Engineer: The target is the general stress protein CsbD from Emticicia, or possibly one domain of it.
Target sequence: MNREQLKEEWKVQKSKLLKKFSVLTEDDLFFREGHKDEMLERLQLILGKNKEELIMVFDAINQKQAKA
Starting antibody Fv, with heavy chain (HC) and light chain (LC): VH: EVQLVESGGGLVQPGGSLRLSCSASGFTFNIHSMHWVRQVPGKGLVWISFTNGYGSSTAYADSVRGRFIISRDNAKNTLYLEMNNLRGEDTAVYYCARDLWGGLDWGQGTLVTVSS VL: DIQLTQSPDSLAVSLGERATINCKSSQSLFRVFLLSNSLNWYQQRPGQPPRLLIHWASTRASGVPDRFSGSGFGTDFTLTITSLQAEDVAIYYCQQDYSIPFTFGQGTKLEIK

Predicted starting complex, target first:
Amino acid sequence: MNREQLKEEWKVQKSKLLKKFSVLTEDDLFFREGHKDEMLERLQLILGKNKEELIMVFDAINQKQAKA
Amino acid sequence: EVQLVESGGGLVQPGGSLRLSCSASGFTFNIHSMHWVRQVPGKGLVWISFTNGYGSSTAYADSVRGRFIISRDNAKNTLYLEMNNLRGEDTAVYYCARDLWGGLDWGQGTLVTVSS
Amino acid sequence: DIQLTQSPDSLAVSLGERATINCKSSQSLFRVFLLSNSLNWYQQRPGQPPRLLIHWASTRASGVPDRFSGSGFGTDFTLTITSLQAEDVAIYYCQQDYSIPFTFGQGTKLEIK
């Protein structure tokens, strides 16, 4: 997967997260290159989820993408 | 600002027990999974145990399963490793490590020596 | 368990030159939810704990100089150190956090020639 494909996949994941959780905003999902870990920690705090729970959220939204 | 400080290492006889502590500061402790990793002096790094942010899920390397117990107290920002039925091969520096979304953040380590 | 094999086991490099360390995984480390590879690199200087250099195969950790870089995808990964300096003498480890148990490469000892 190249950089352009990864950026497009992230746009899809971001869109699904915004639809699933009305509390989230575009700013909550923003991160500078190399700082996605900080954004993920922020999501944990906003959503009240530990790492395992947040991984399950991502698995669910990506499973639908994979089947489509 | 992030600090992980291990304590409780020392000399112990085979078959003995020891309890390690790791005091955490400078980050939100309860949202991070925590790990123990050990290193026999002069050898490589070996993962031994993990617990999730709530302390509700744990895992162990086969070499320590049934002898070691990982736990955490989120009110005290402290991770523990209870080590029972210790063996010579358990002699190592034990590191407390904070799970990042990518990689581990390490304490300074505490030496455990199991010797007659 | 995922096996990580580093090469070489040791190398000696002149000051100012380039060092290259490879890490090969027994299976792909690409995680769909991360859109990244779950492979990390650590530096361990004598008598010190490991220090995170690179995470997600290619992202430099905070405070790590630009002369350290990581690359690779799937099963084959590389740590590159340019403009080698005396403080870079250390053992370097790759590590996967794709799945429990986390595993490490055997380490690569870097010395000044």
């Amino acid at each position: 997967m190249n950089r352009e494909q990864l950026k497009e996949e992230w746009k899809v994941q971001k869109s699904k997260l915004l639809k699933k959780f009305s509390v989230l905003t575009e700013d909550d999902l923003f991160f500078r290159e190399g700082h996605k870990d900080e954004m993920l920690e922020r999501l944990q705090l906003i959503l009240g989820k530990n790492k395992e729970e947040l991984i399950m959220v991502f698995d669910a939204i990506n499973q639908k993408q994979a089947k489509a | 600002e992030v600090q992980l400080v291990e304590s409780g290492g020392g000399l112990v006889q085979p078959g003995g027990s020891l309890r390690l502590s790791c005091s955490a500061s400078g980050f939100t402790f309860n949202i991070h999974s925590m790990h123990w990793v050990r290193q026999v002096p002069g050898k490589g790094l070996v993962w031994i145990s993990f617990t999730n942010g709530y302390g509700s899920s744990t895992a162990y390397a086969d070499s320590v399963r049934g002898r070691f117990i990982i736990s955490r107290d989120n009110a005290k920002n402290t991770l523990y490793l209870e080590m029972n039925n210790l063996r010579g091969e358990d002699t190592a520096v034990y590191y407390c490590a904070r799970d990042l979304w990518g990689g581990l953040d390490w304490g300074q380590g505490t030496l455990v020596t199991v010797s007659s | 368990d995922i096996q990580l094999t580093q090469s070489p086991d040791s190398l000696a490099v002149s000051l100012g030159e380039r060092a290259t360390i490879n890490c090969k995984s027994s299976q792909s480390l690409f995680r769909v939810f991360l859109l990244s590879n779950s492979l990390n690199w650590y530096q361990q200087r004598p008598g010190q704990p490991p220090r995170l250099l690179i995470h997600w195969a290619s992202t430099r950790a905070s405070g790590v100089p630009d002369r350290f870089s990581g690359s690779g995808f799937g099963t084959d990964f590389t740590l590159t150190i340019t403009s080698l300096q005396a403080e870079d003498v250390a053992i370097y480890y790759c590590q996967q956090d794709y799945s429990i148990p986390f595993t490490f490469g055997q380490g690569t000892k870097l010395e000044i020639k």
What is the site like?

Analyst: It is mostly helical, mixing hydrophobic residues such as Leu6, Leu40 and Ile55 with charged ones such as Asp37, Lys51 and Glu53. Numbering is sequential along each chain, and residues without an HC or LC label are the target's. All structures and binding effects here are computed, not measured.

Engineer: The starting design is our reference, the best so far. What do LC p.Leu34Ser and LC p.His55Asp do?

Analyst: Predicted binding is essentially unchanged, so the reference stays. LC Ser34 keeps the hydrogen bond to Lys36, which uses the backbone. LC Asp55 gives up the histidine's packing on Asp37, and HC Leu100 loses its backbone bond to Lys51, both at little apparent cost.

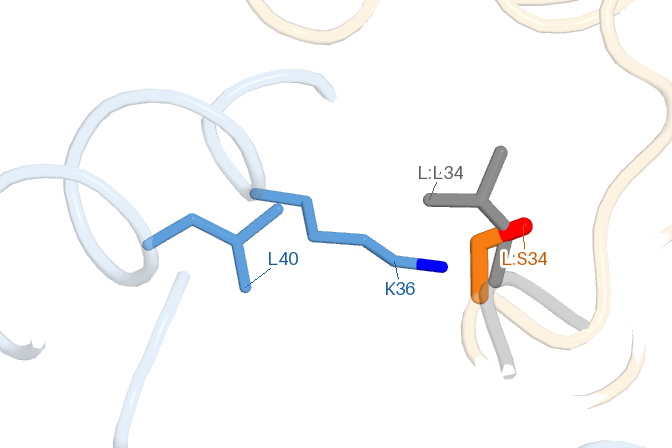
LC p.Leu34Ser near Lys36 and Leu40, with the old side chain gray, the new one orange and target residues blue. Each close-up shows one of several predicted models, with close polar atoms joined by dashes; the text follows the consensus of the predictions, so the two can differ.

Engineer: What about HC p.Tyr54Gly?

Analyst: The predicted effect is neutral, and the swap is dropped. The tyrosine packs against Asn50 and Glu53 and hydrogen-bonds to the latter; glycine makes no lasting contact. Those interactions may be worth little, or new packing of HC Asp99 on Lys51 may compensate.

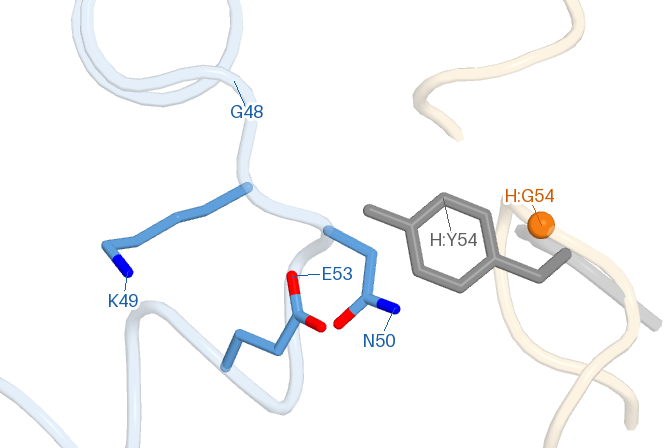
HC p.Tyr54Gly with Gly48, Lys49, Asn50 and Glu53.

Engineer: And HC p.Ser57Asp?

Analyst: It is predicted to bind about as well, so the reference stands. The serine only grazes Glu52 and the aspartate makes no stable contact, suggesting a peripheral position.

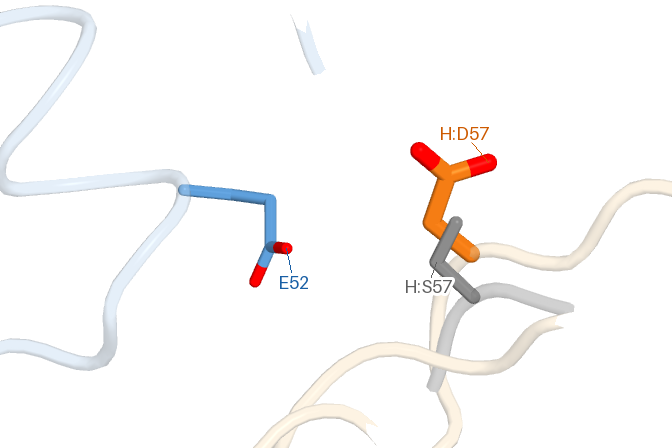
HC p.Ser57Asp beside Glu52.

Engineer: How does HC p.His32Tyr fare with HC p.Trp101His?

Analyst: Predicted binding is sharply reduced, and neither is kept. In the reference, HC Trp101 lies against Asp37, Leu40, Gln44, Lys51, Leu54 and Ile55 and hydrogen-bonds to Gln44, while HC His32 just brushes Glu41. The variant has no reliable placement on the target. A smaller, more polar ring probably cannot fill the tryptophan's space, though the tyrosine may also contribute.

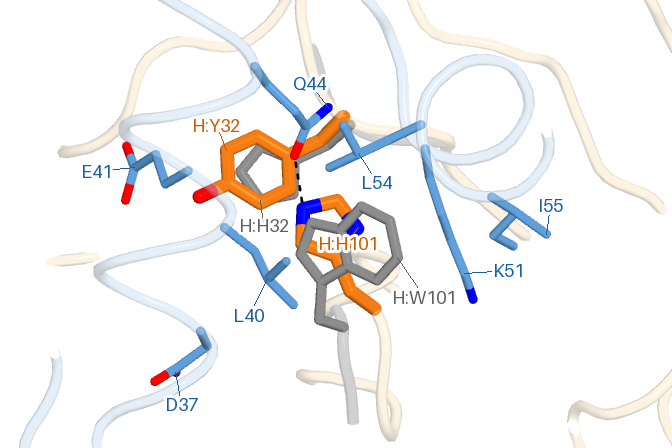
HC p.Trp101His and HC p.His32Tyr amid Asp37, Leu40, Glu41, Gln44, Lys51, Leu54 and Ile55.

Engineer: Take HC p.Thr28Leu, HC p.His32Tyr, HC p.Trp101Lys and LC p.Val32Ser together.

Analyst: The modelled interaction gets much weaker, with no trustworthy pose, so the reference holds. HC Thr28 only skims Leu45, whereas LC Val32 packs on Asn62 and bonds to Gln13 through its backbone. Putting a charged, flexible lysine on the tryptophan's largely hydrophobic patch is a plausible cause, but no swap is isolated.

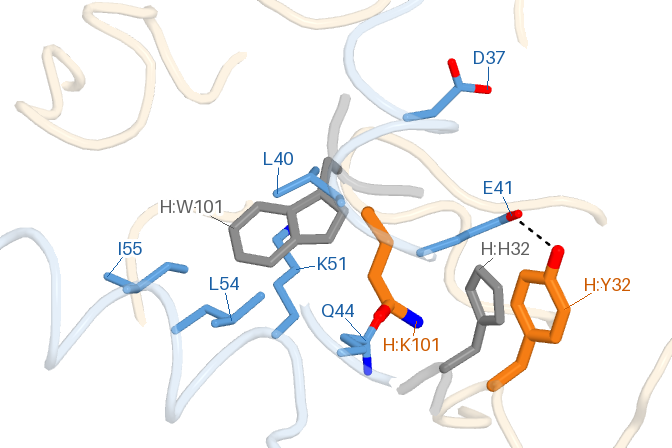
HC p.Trp101Lys and HC p.His32Tyr with Asp37, Leu40, Glu41, Gln44, Lys51, Leu54 and Ile55.

Engineer: What happens with HC p.Tyr54Thr, HC p.Leu100Val, LC p.Phe33Glu and LC p.Leu35Val?

Analyst: The predicted effect is strongly negative, and all are discarded. No dependable complex emerges, so only the old contacts offer clues. LC Phe33 rests on Ile55 and Phe58, a poor setting for a charge. LC Leu35 fits against Leu6, Glu9, Trp10 and Gln13, where valine may fall short. Branching close to the backbone might also disturb the HC Leu100 bond to Lys51. The HC tyrosine already looks dispensable.

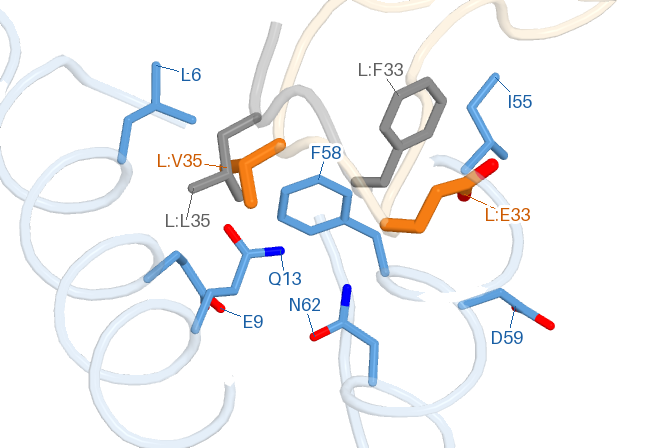
LC p.Phe33Glu and LC p.Leu35Val with Leu6, Glu9, Gln13, Ile55, Phe58, Asp59 and Asn62.

Engineer: What does HC p.Ser33Gly do?

Analyst: Predicted binding is improved, making this the new reference. Neither residue holds a contact with the target, so contacts do not explain it. Glycine may let the CDR-H1 loop settle differently.

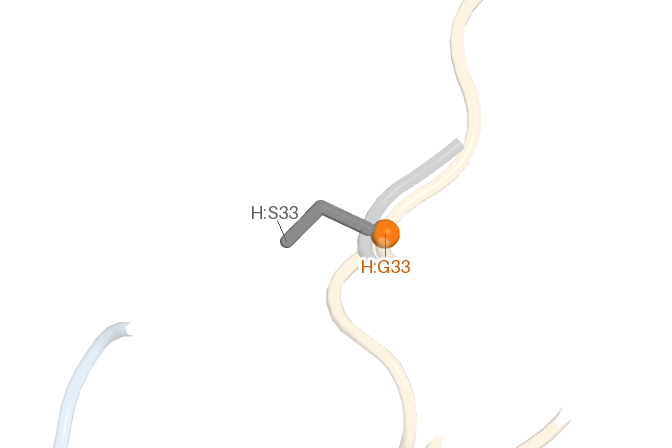
HC p.Ser33Gly, with no target residue near enough to draw.

Engineer: How about HC p.Ile31Met with HC p.Asp99Pro?

Analyst: That design is predicted to bind worse and is set aside. HC Ile31 packs on Leu45 and makes a backbone hydrogen bond to Gln44; methionine merely grazes Gln44 and Lys49 through Lys51. Proline, being uncharged, cannot keep the HC Asp99 salt bridge to Lys51. HC Tyr54 also slips off Asn50. Either swap could be responsible.

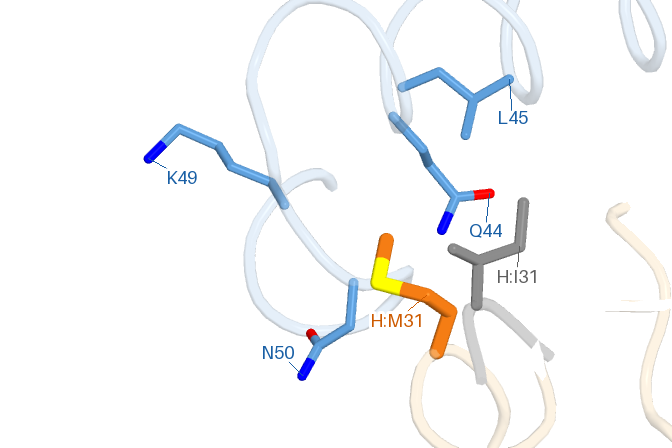
HC p.Ile31Met near Gln44, Leu45, Lys49 and Asn50.

Engineer: Consider HC p.Asn52Asp, HC p.Tyr54Arg, LC p.Phe33Gly and LC p.Ser38Gln.

Analyst: The modelled interaction gets stronger, and all four enter the reference. HC Arg54 replaces the tyrosine's packing and hydrogen bond with a salt bridge to Glu53. LC Gly33 gives up the ring's contact with Ile55 and Phe58 but makes a backbone bond to Gln13, as LC Val32 loses its own. HC residue 52 stays in marginal contact with Asn50 and Glu52, and LC residue 38 still has no steady partner.

Elsewhere, LC Arg31 gains a salt bridge to Asp59 and HC Phe50 packs on Glu52, although HC Asp99 nears the like charge of Glu52 and LC Trp56 leaves Asp37. Better charge pairing may explain the gain, but the credit cannot be divided.

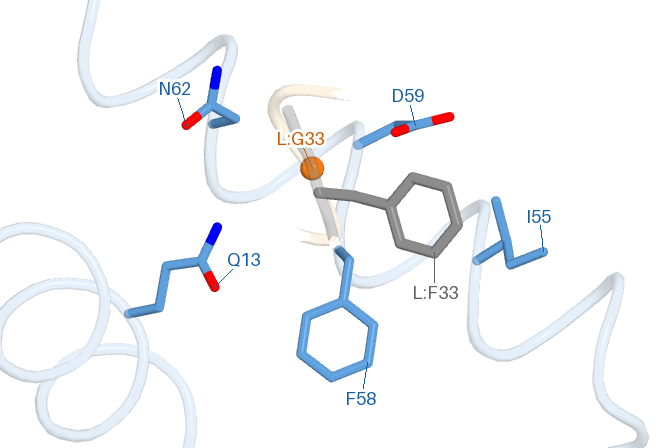
LC p.Phe33Gly with Gln13, Ile55, Phe58, Asp59 and Asn62.

Engineer: What comes of HC p.Gly53Ser?

Analyst: The predicted effect is positive, so it is carried forward. Serine lightly touches Asn50, where glycine has no steady contact, and the neighbouring HC Arg54 now packs on Asn50 too. Serine may steady the loop and help position the arginine.

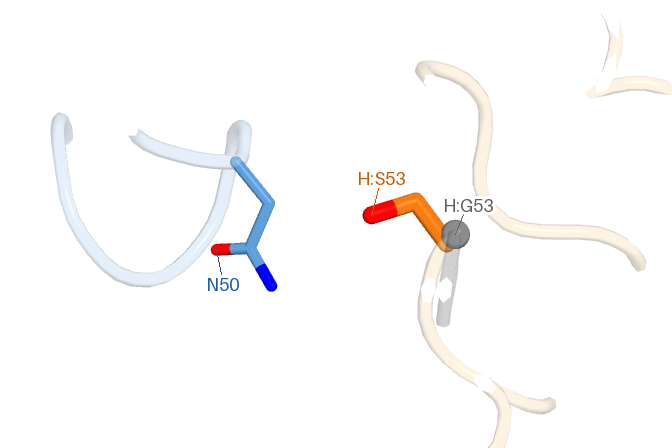
HC p.Gly53Ser beside Asn50.

Engineer: And LC p.Leu35Met?

Analyst: Predicted binding is reduced, so leucine stays. Methionine keeps Leu6 and Glu9 but trades Trp10 and Gln13 for Met1, which LC Phe30 also picks up. HC Arg54 loses its packing on Asn50. Leucine's shape seems to fit this spot better than a longer, unbranched chain.

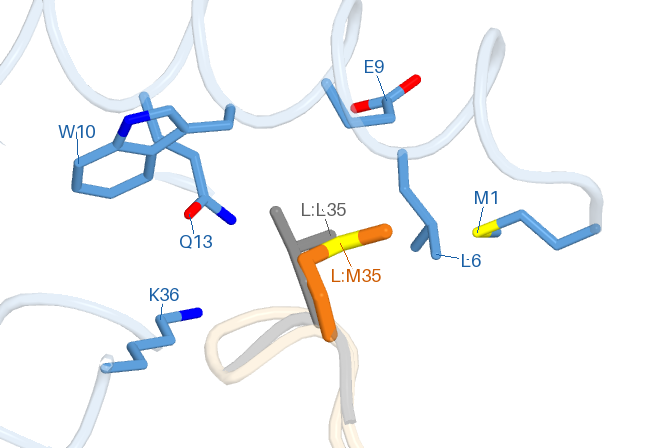
LC p.Leu35Met among Met1, Leu6, Glu9, Trp10, Gln13 and Lys36.

Engineer: What about HC p.Ile31Phe with HC p.Gly102Asn?

Analyst: This design is predicted to bind better and becomes the reference. HC Phe31 lacks the isoleucine's backbone bond to Gln44 but spreads across Glu41, Gln44 and Leu45. HC Asn102 packs on Asp37, whereas glycine only brushes Lys51. Both add contact surface, so either or both could account for the gain.

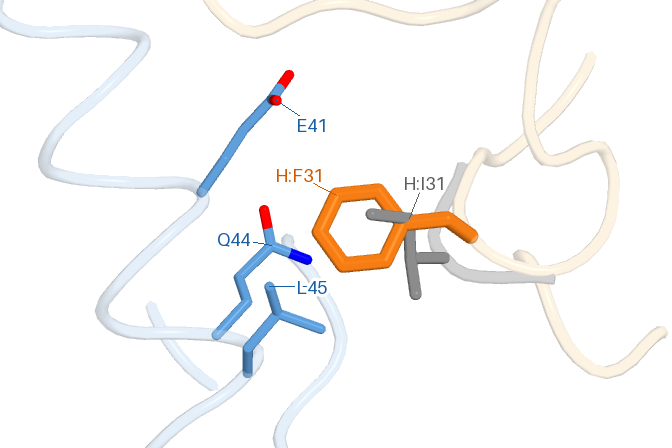
HC p.Ile31Phe with Glu41, Gln44 and Leu45.

Engineer: How does LC p.Val32Thr compare?

Analyst: Predicted binding stays about level, and valine is retained. In this reference LC Val32 again has its backbone bond to Gln13. The similarly shaped threonine keeps that bond and loses the packing on Asn62, which seems to matter little.

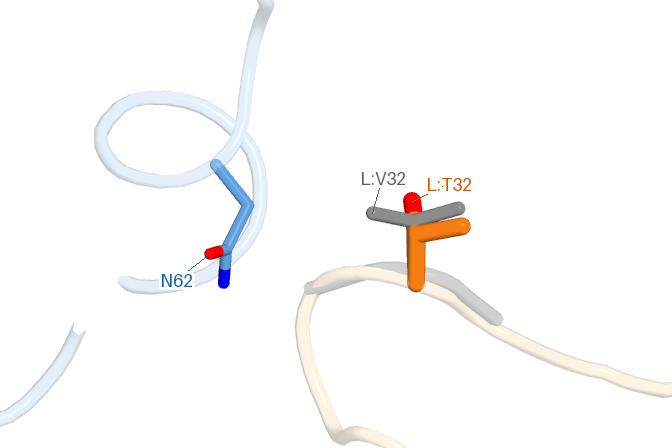
LC p.Val32Thr beside Asn62.

Engineer: And LC p.Val32Thr combined with HC p.Phe50Pro?

Analyst: The modelled interaction gets weaker, leaving the reference in place. Threonine behaves as before and is neutral alone, which points to the proline. It removes the HC Phe50 packing on Glu52 and may distort the backbone. LC Leu34 also loses contact with Ile55.

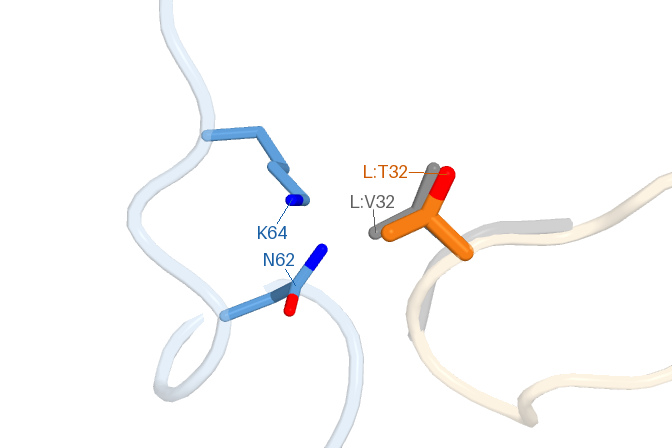
LC p.Val32Thr near Asn62 and Lys64.

Engineer: What do HC p.Arg54Ser, HC p.Trp101Leu, LC p.Leu35Ile and LC p.Thr59Ala give?

Analyst: The design is predicted to bind far worse, and none is adopted. It has no credible pose to inspect. The swaps remove the charge that pairs with Glu53, take away the ring that spans Leu40, Leu54 and Ile55, reshape the side chain against Trp10, and trim the one on Gly34. Their separate effects are unknown.

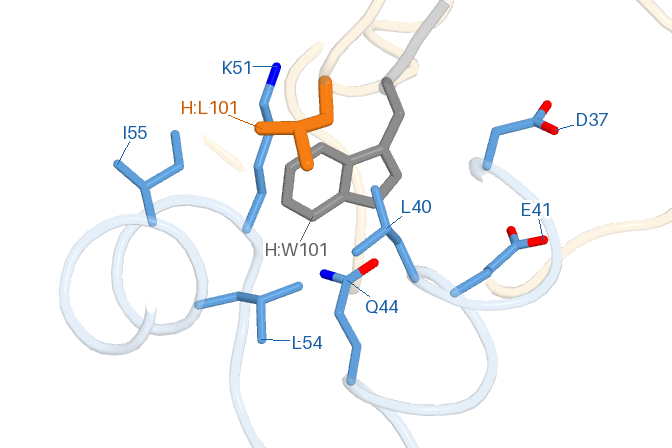
HC p.Trp101Leu with Asp37, Leu40, Glu41, Gln44, Lys51, Leu54 and Ile55.

Engineer: Which design is best overall?

Analyst: The one carrying HC p.Ile31Phe, p.Ser33Gly, p.Asn52Asp, p.Gly53Ser, p.Tyr54Arg and p.Gly102Asn, with LC p.Phe33Gly and p.Ser38Gln. It is predicted to bind far better than the start, with a confidently modelled interface.
Its sequence: VH: EVQLVESGGGLVQPGGSLRLSCSASGFTFNFHGMHWVRQVPGKGLVWISFTDSRGSSTAYADSVRGRFIISRDNAKNTLYLEMNNLRGEDTAVYYCARDLWNGLDWGQGTLVTVSS VL: DIQLTQSPDSLAVSLGERATINCKSSQSLFRVGLLSNQLNWYQQRPGQPPRLLIHWASTRASGVPDRFSGSGFGTDFTLTITSLQAEDVAIYYCQQDYSIPFTFGQGTKLEIK

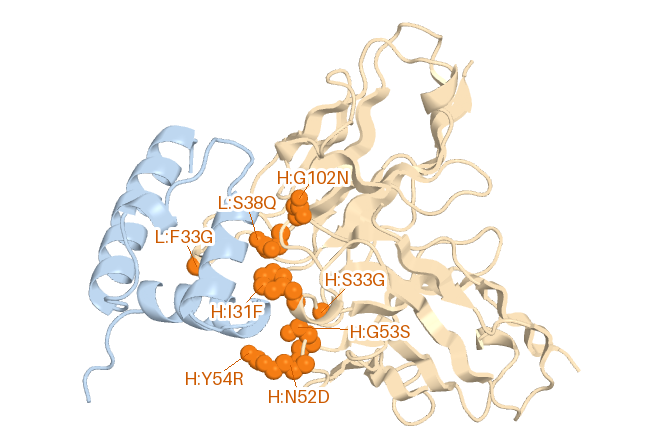
The whole final complex, with the target pale blue, the binder pale orange and side chains that differ from the start as orange spheres.

Engineer: So what does this target want from a binder?

Analyst: The predictions favor a large aromatic, HC Trp101, over Leu40, Leu54 and Ile55, and a well-fitted hydrophobic side chain, LC Leu35, against Leu6 and Trp10. The best model surrounds these with further packing: HC Phe31 on Leu45, HC Phe50 on Glu52, HC Asn102 on Asp37, LC Leu34 on Ile55 and Phe58, and LC Trp56 on Lys36 and Leu40.

It also pairs opposite charges, HC Arg54 with Glu53, HC Asp99 with Lys51 and LC Arg31 with Asp59, and uses CDR-L1 backbone bonds to Gln13 and Lys36. Glycine at HC 33 and serine at HC 53 each improve predicted binding on their own, perhaps by shaping their loops.

The predictions argue against methionine at LC 35 and, less directly, proline at HC 50 or HC 99. Above all they discourage replacing HC Trp101: every design without it loses its modelled pose, though each carries other swaps too.